Biochemist: The target is PTS glucose transporter subunit IIABC from Erysipelotrichales: MDFKVNTRVKEVGSDAIGFVKENMILFFGDMAPEDLRQYCFILNSHELYEEIQSGDLLSIDGYVYTIEEVGSVANENFKNLGHITLHFQYDESEILGGSIYLKEPLTHELHKDSIIAVKSASMQDKS

The starting nanobody is: EVQLVESGGGLVQAGGSLRLSCVASGITDGSNTLAWYRQPPGNERDWVATILPKLELYADSVKGRFTVSRDNAKNTLYLQMNSLEPEDTATYYCWDVDYNIWGQGTLVTVSS

Backbone model:
Amino acid sequence: MDFKVNTRVKEVGSDAIGFVKENMILFFGDMAPEDLRQYCFILNSHELYEEIQSGDLLSIDGYVYTIEEVGSVANENFKNLGHITLHFQYDESEILGGSIYLKEPLTHELHKDSIIAVKSASMQDKS
Amino acid sequence: EVQLVESGGGLVQAGGSLRLSCVASGITDGSNTLAWYRQPPGNERDWVATILPKLELYADSVKGRFTVSRDNAKNTLYLQMNSLEPEDTATYYCWDVDYNIWGQGTLVTVSS
């Protein structure tokens, strides 16, 4: 079973949950500037084992979401800073470079130690 | 390649206003997270403001006086600075967090 991303939430910024009402989640690595950390879910690691692509599956604590679009610098930004913005319930608006867009609405509440993973849909189907 | 260029800095009297611009070139997609920082003479770079798709964030020292905004069609980030104080004197930098690039800065000098 090959993960493109397999990490967990180390810290929940005091205002990070506020973005959930906007169908957004902000991730950042532990290098996040102090003033931005409070708006982010801080990841304990941001290893990118393989490039994230449209059609991949994102799982948060086992809840699965379909990646519809991947911004042109989302992979690079995640790899370098652990920073990426998830937009749930994608409505075909223009995409942003540091963002990933998901088909389904966010239905699960993230917390400290939530597990975040990305896999290819074809590998998931065959296991 | 992707570049950011700040402009609009200058000399202004206390109580005055300036509008800074940060124009991005070479960008394929727009950016999710953009920020303004400033470096006062002889000091470290301090955060000023950040703009996200649905939120604008400000350092306490500039709340109510500064407004960050963006024009996605022009790939331009703005900082409207009102009620300027001598303590706002600094070189102002924009940071595109998505592309992880900084501009070269524009100097703002506020005279008493």

How does it sit?

Structural biologist: All structures and binding effects here are computed, not measured. With each chain numbered sequentially, CDR1 lies against the target's S72 and L96–G97 loops, CDR2 covers its hydrophobic F19, M24 and Y39, and CDR3 reaches its F28, N77 and H83.

Biochemist: What do S31→N in CDR1 and L55→S in CDR2 do?

Structural biologist: Predicted affinity falls sharply. S31 only grazes target L96, whereas L55 rests against target F19 and Y39. The variant cannot be placed reliably, but a small polar serine probably leaves those rings poorly covered.

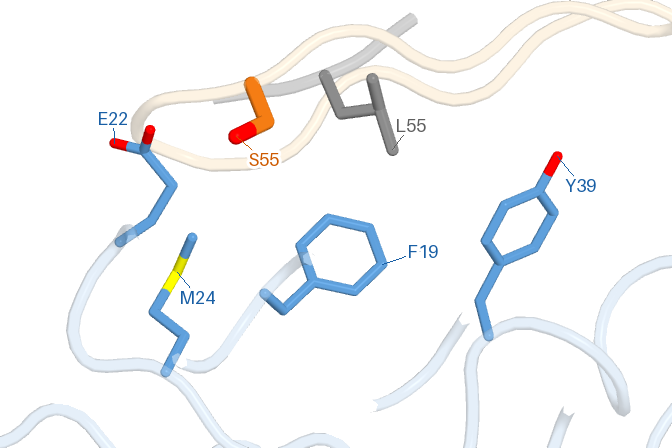
L55→S near target F19 and Y39, with the old side chain gray, the new orange and target residues blue. In every panel, a dashed line is a polar contact in that particular model; the text follows the consensus of the predictions, so the two can differ.

Biochemist: And G30→R with L52→T?

Structural biologist: Predicted affinity is lower. G30 originally makes a backbone hydrogen bond with target G97, and L52 touches target F19 and L26. The new pose is uncertain; arginine may crowd the loop, while threonine offers less hydrophobic surface.

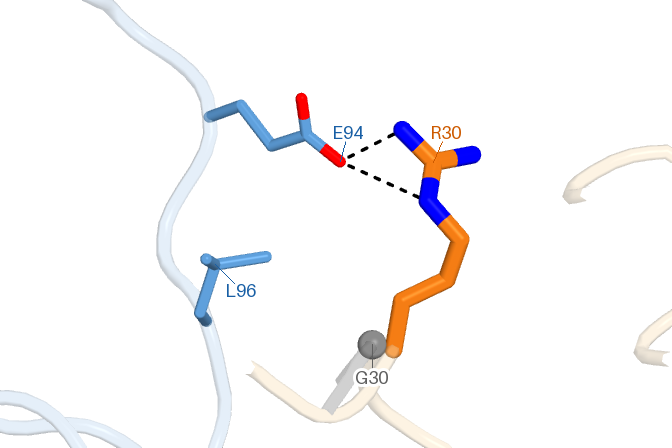
G30→R beside target E94 and L96.

Biochemist: What about D29→I in CDR1 and Y99→M in CDR3?

Structural biologist: Predicted affinity falls steeply, and no dependable pose emerges. Isoleucine's side chain cannot reproduce D29's hydrogen bonds to target S72, and methionine may fit target V73 less well than the tyrosine ring does.

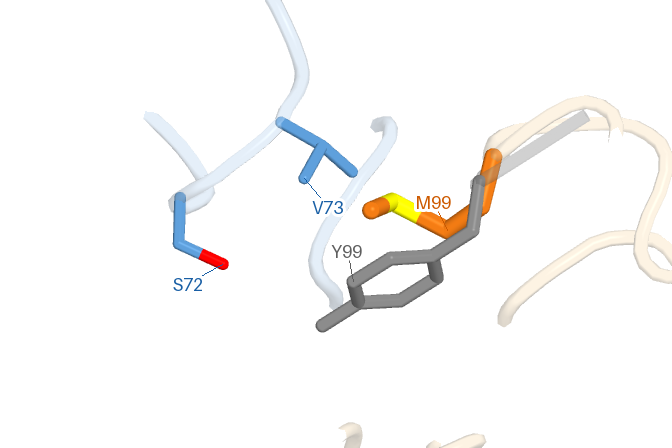
Y99→M overlaid on the earlier pose, near target S72 and V73.

Biochemist: How do L52→I and V97→I fare?

Structural biologist: Predicted affinity rises, making this variant the current lead. I52 keeps target F19 but loses L26. Like valine, I97 touches target F28 and H83 and hydrogen-bonds through its backbone to N77. Its extra carbon may fill space better, though the contacts show no clear cause.

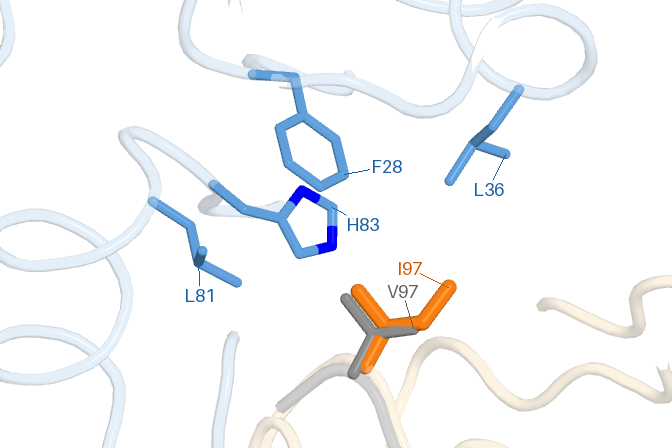
V97→I among target F28, L36, L81 and H83.

Biochemist: Suppose that lead takes D29→L and N32→K.

Structural biologist: Predicted affinity is much lower, with the binding arrangement unresolved. Leucine lacks the polar group that engages target S72, and lysine may be too long and charged for N32's place against target T85 and L96.

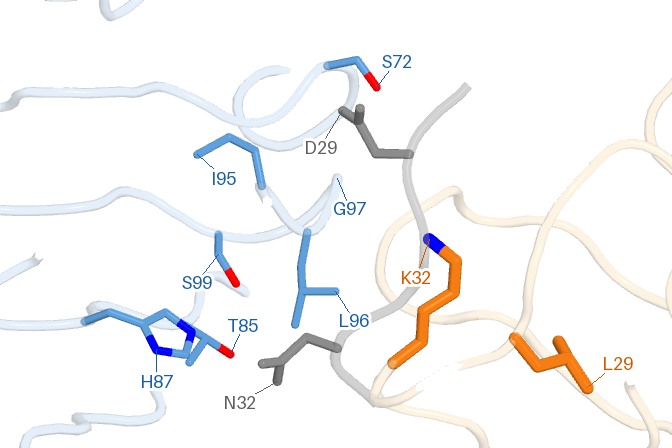
D29→L and N32→K near target S72, T85 and L96.

Biochemist: And G30→A with S31→N?

Structural biologist: There is a large fall in predicted affinity. These positions normally lie along target L96 and G97. Without a trustworthy pose, I can only suggest that the larger side chains disturb this close approach.

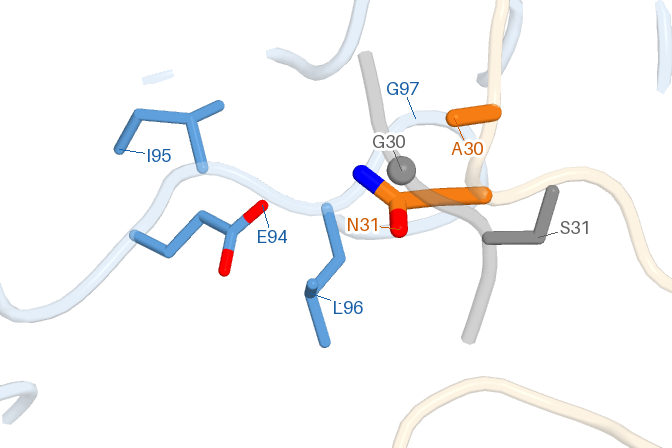
G30→A and S31→N beside target I95, L96 and G97.

Biochemist: What happens with I52→D and Y99→I?

Structural biologist: Predicted affinity is far lower, and the placement is unclear. Aspartate replaces a hydrophobic partner of target F19 with a charge that is probably costly to bury. Losing tyrosine's ring against target V73 may also matter.

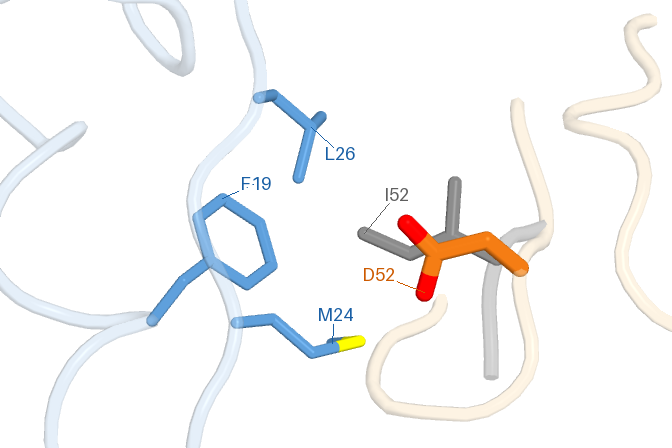
I52→D overlaid on the earlier pose, near target F19, M24 and L26.

Biochemist: How about P53→K and D98→F?

Structural biologist: Predicted affinity falls heavily, leaving no convincing pose. P53 normally touches target M24, while D98 hydrogen-bonds to target N77 and the G98 backbone. A bulky nonpolar ring may not suit that polar niche, and removing proline could loosen CDR2.

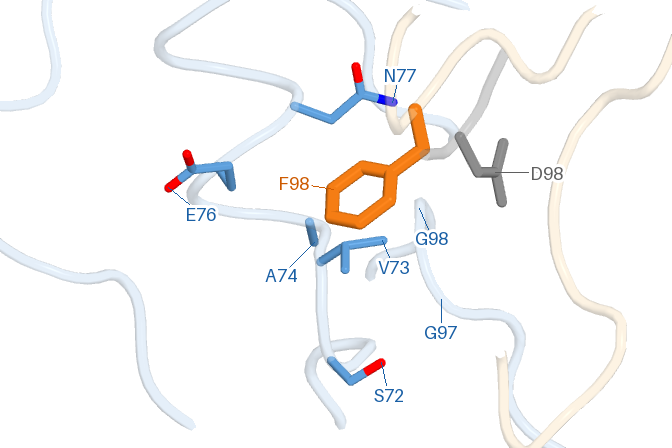
D98→F overlaid on the earlier pose, near target N77 and G98.

Biochemist: What of D29→E and L57→I?

Structural biologist: Predicted affinity is higher, and both substitutions join the current lead. Glutamate keeps the hydrogen bonds to target S72 and extends its packing to G71, S72 and I95. I57 meets target Y39 as leucine does. Glutamate's reach is a plausible explanation, though this variant doesn't isolate it.

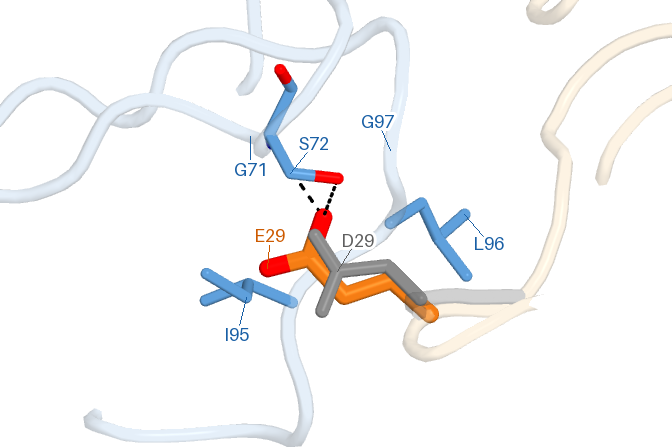
D29→E beside target G71, S72 and I95.

Biochemist: And N32→Q with N100→Y?

Structural biologist: Predicted affinity is essentially unchanged, so neither is kept. Q32 trades hydrogen bonds with target H87 and S99 for ones with T85 and G98, while Y100 retains target L81. Binder I97 and D98 lose their backbone bonds to target N77, perhaps cancelling any gain.

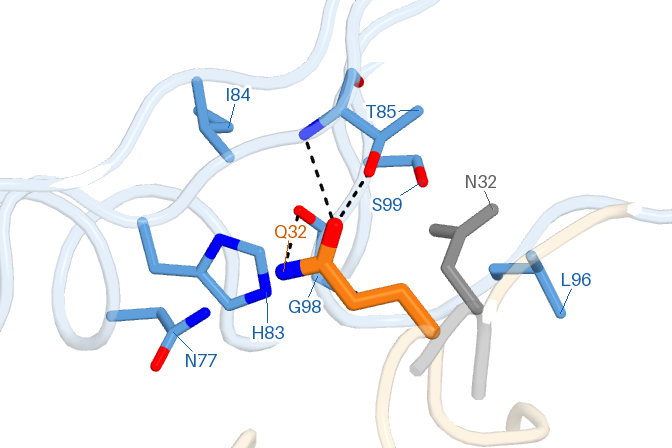
N32→Q among target H83, T85 and G98.

Biochemist: What follows from E29→L and P53→N?

Structural biologist: Much lower predicted affinity. The geometry is uncertain, but leucine removes the carboxylate facing target S72, and asparagine may cover target M24 less well than proline.

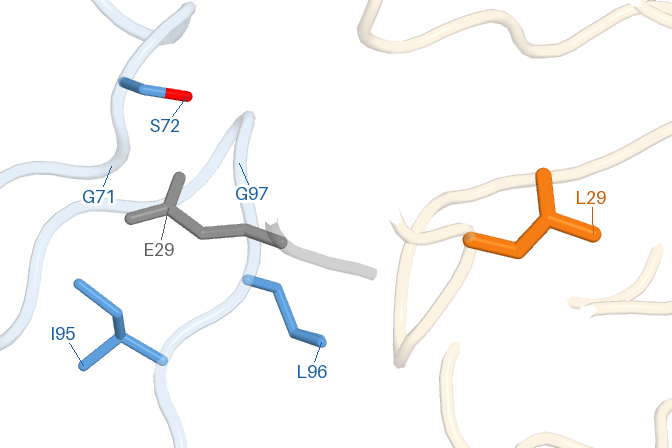
E29→L overlaid on the earlier pose, near target S72 and I95.

Biochemist: How about T33→V and P53→D?

Structural biologist: Predicted affinity rises sharply, and this becomes the current lead. V33 exchanges threonine's hydrogen bond to target H83 for packing against target L36, which binder I52 and I97 now also touch. That hydrophobic cluster may explain the gain, although the substitutions aren't separated. D53 keeps target M24, despite sitting near the similarly charged E22.

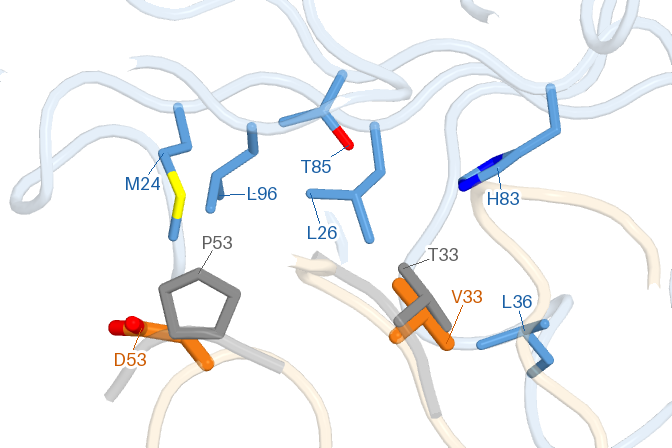
T33→V and P53→D with target M24, L36 and H83.

Biochemist: What do D53→K and N100→Y give?

Structural biologist: Predicted affinity falls a long way. K53 gains a salt bridge to target E22 and Y100 still touches target L81, but binder I97 loses its backbone bond to target N77. That loss also occurs in the neutral variant containing Y100, so the contacts don't explain a fall this large.

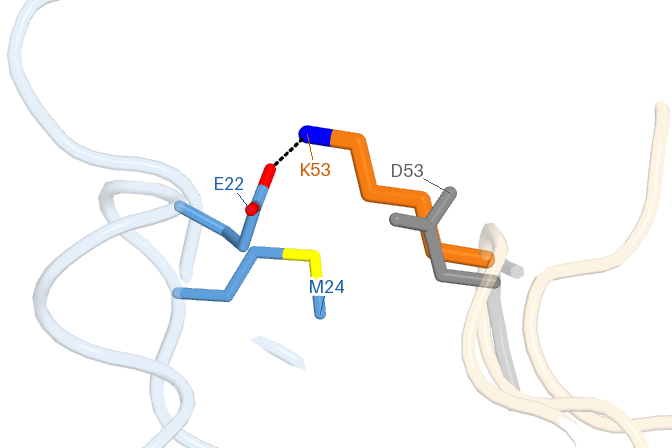
D53→K beside target E22 and M24.

Biochemist: And reverting with E29→D and I97→V?

Structural biologist: Predicted affinity holds about level, and the lead stays. D29 loses target I95 and the S72 backbone bond but still bonds to that serine's side chain. V97 keeps isoleucine's partners. The longer side chains seem dispensable as a pair in this background.

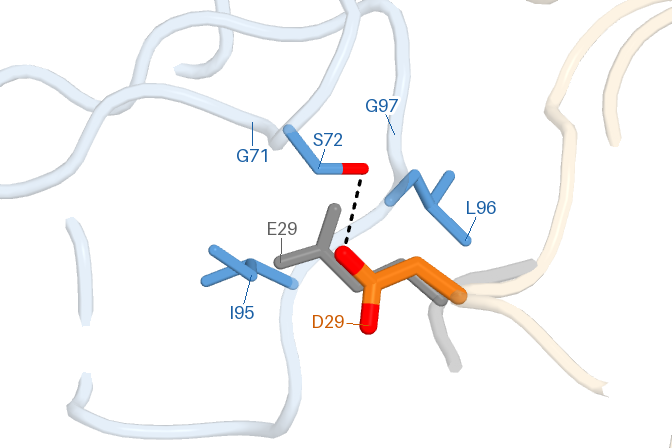
E29→D near target S72, I95 and L96.

Biochemist: What if I97→V comes with G30→F?

Structural biologist: Predicted affinity is lower. F30 preserves the backbone bond to target G97, and V97 keeps its contacts. Since valine is tolerated in the previous variant, suspicion falls on phenylalanine, perhaps through loop strain that the contacts don't reveal.

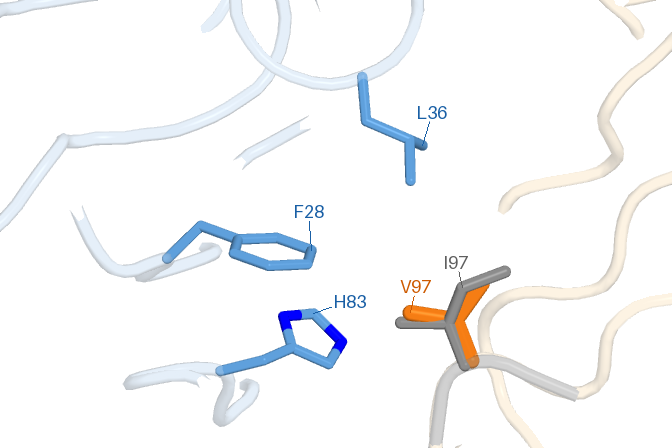
I97→V among target F28, L36 and H83.

Biochemist: And I52→F with D53→Y?

Structural biologist: Predicted affinity falls. Y53 gains a hydrogen bond to target E22 and F52 reaches target L26, but binder positions 52 and 97 both lose target L36. The larger rings may disrupt that hydrophobic cluster.

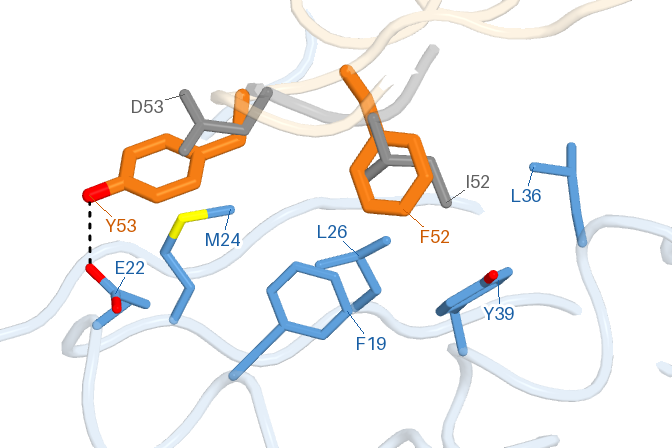
I52→F and D53→Y near target F19, E22, L26 and L36.

Biochemist: Which design comes out best overall?

Structural biologist: The one carrying D29→E, T33→V, L52→I, P53→D, L57→I and V97→I, with a confidently modelled interface and far higher predicted affinity than the start: EVQLVESGGGLVQAGGSLRLSCVASGITEGSNVLAWYRQPPGNERDWVATIIDKLEIYADSVKGRFTVSRDNAKNTLYLQMNSLEPEDTATYYCWDIDYNIWGQGTLVTVSS

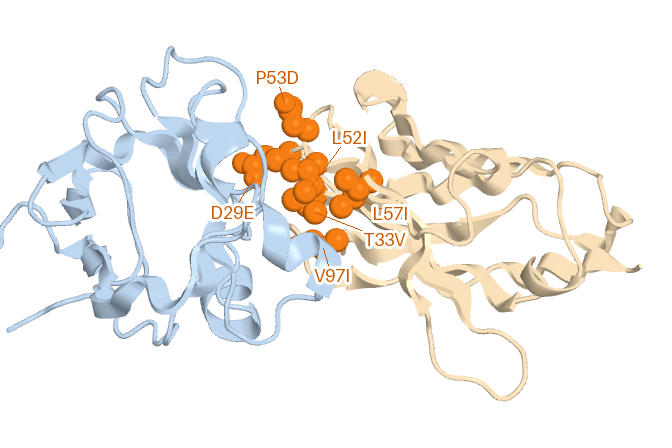
The final complex, with the target pale blue, the binder pale orange and substituted side chains as orange spheres.

Biochemist: So what does this target want from a binder?

Structural biologist: The predictions favor aliphatic side chains at binder positions 33, 52 and 97 around target L36, and at 55 and 57 against target Y39. They also favor an acidic residue at 29 for target S72, glycine at 30 beside target G97, an amide at 32 near target T85, and keeping D98 and Y99 against target N77 and V73.

Paired substitutions make individual blame tentative, but the predictions disfavor hydrophobic residues at 29, anything larger than glycine at 30, polar residues at 52 or 55, phenylalanine at 52 or 98, and lysine at 32 or 53, even where it offers a salt bridge.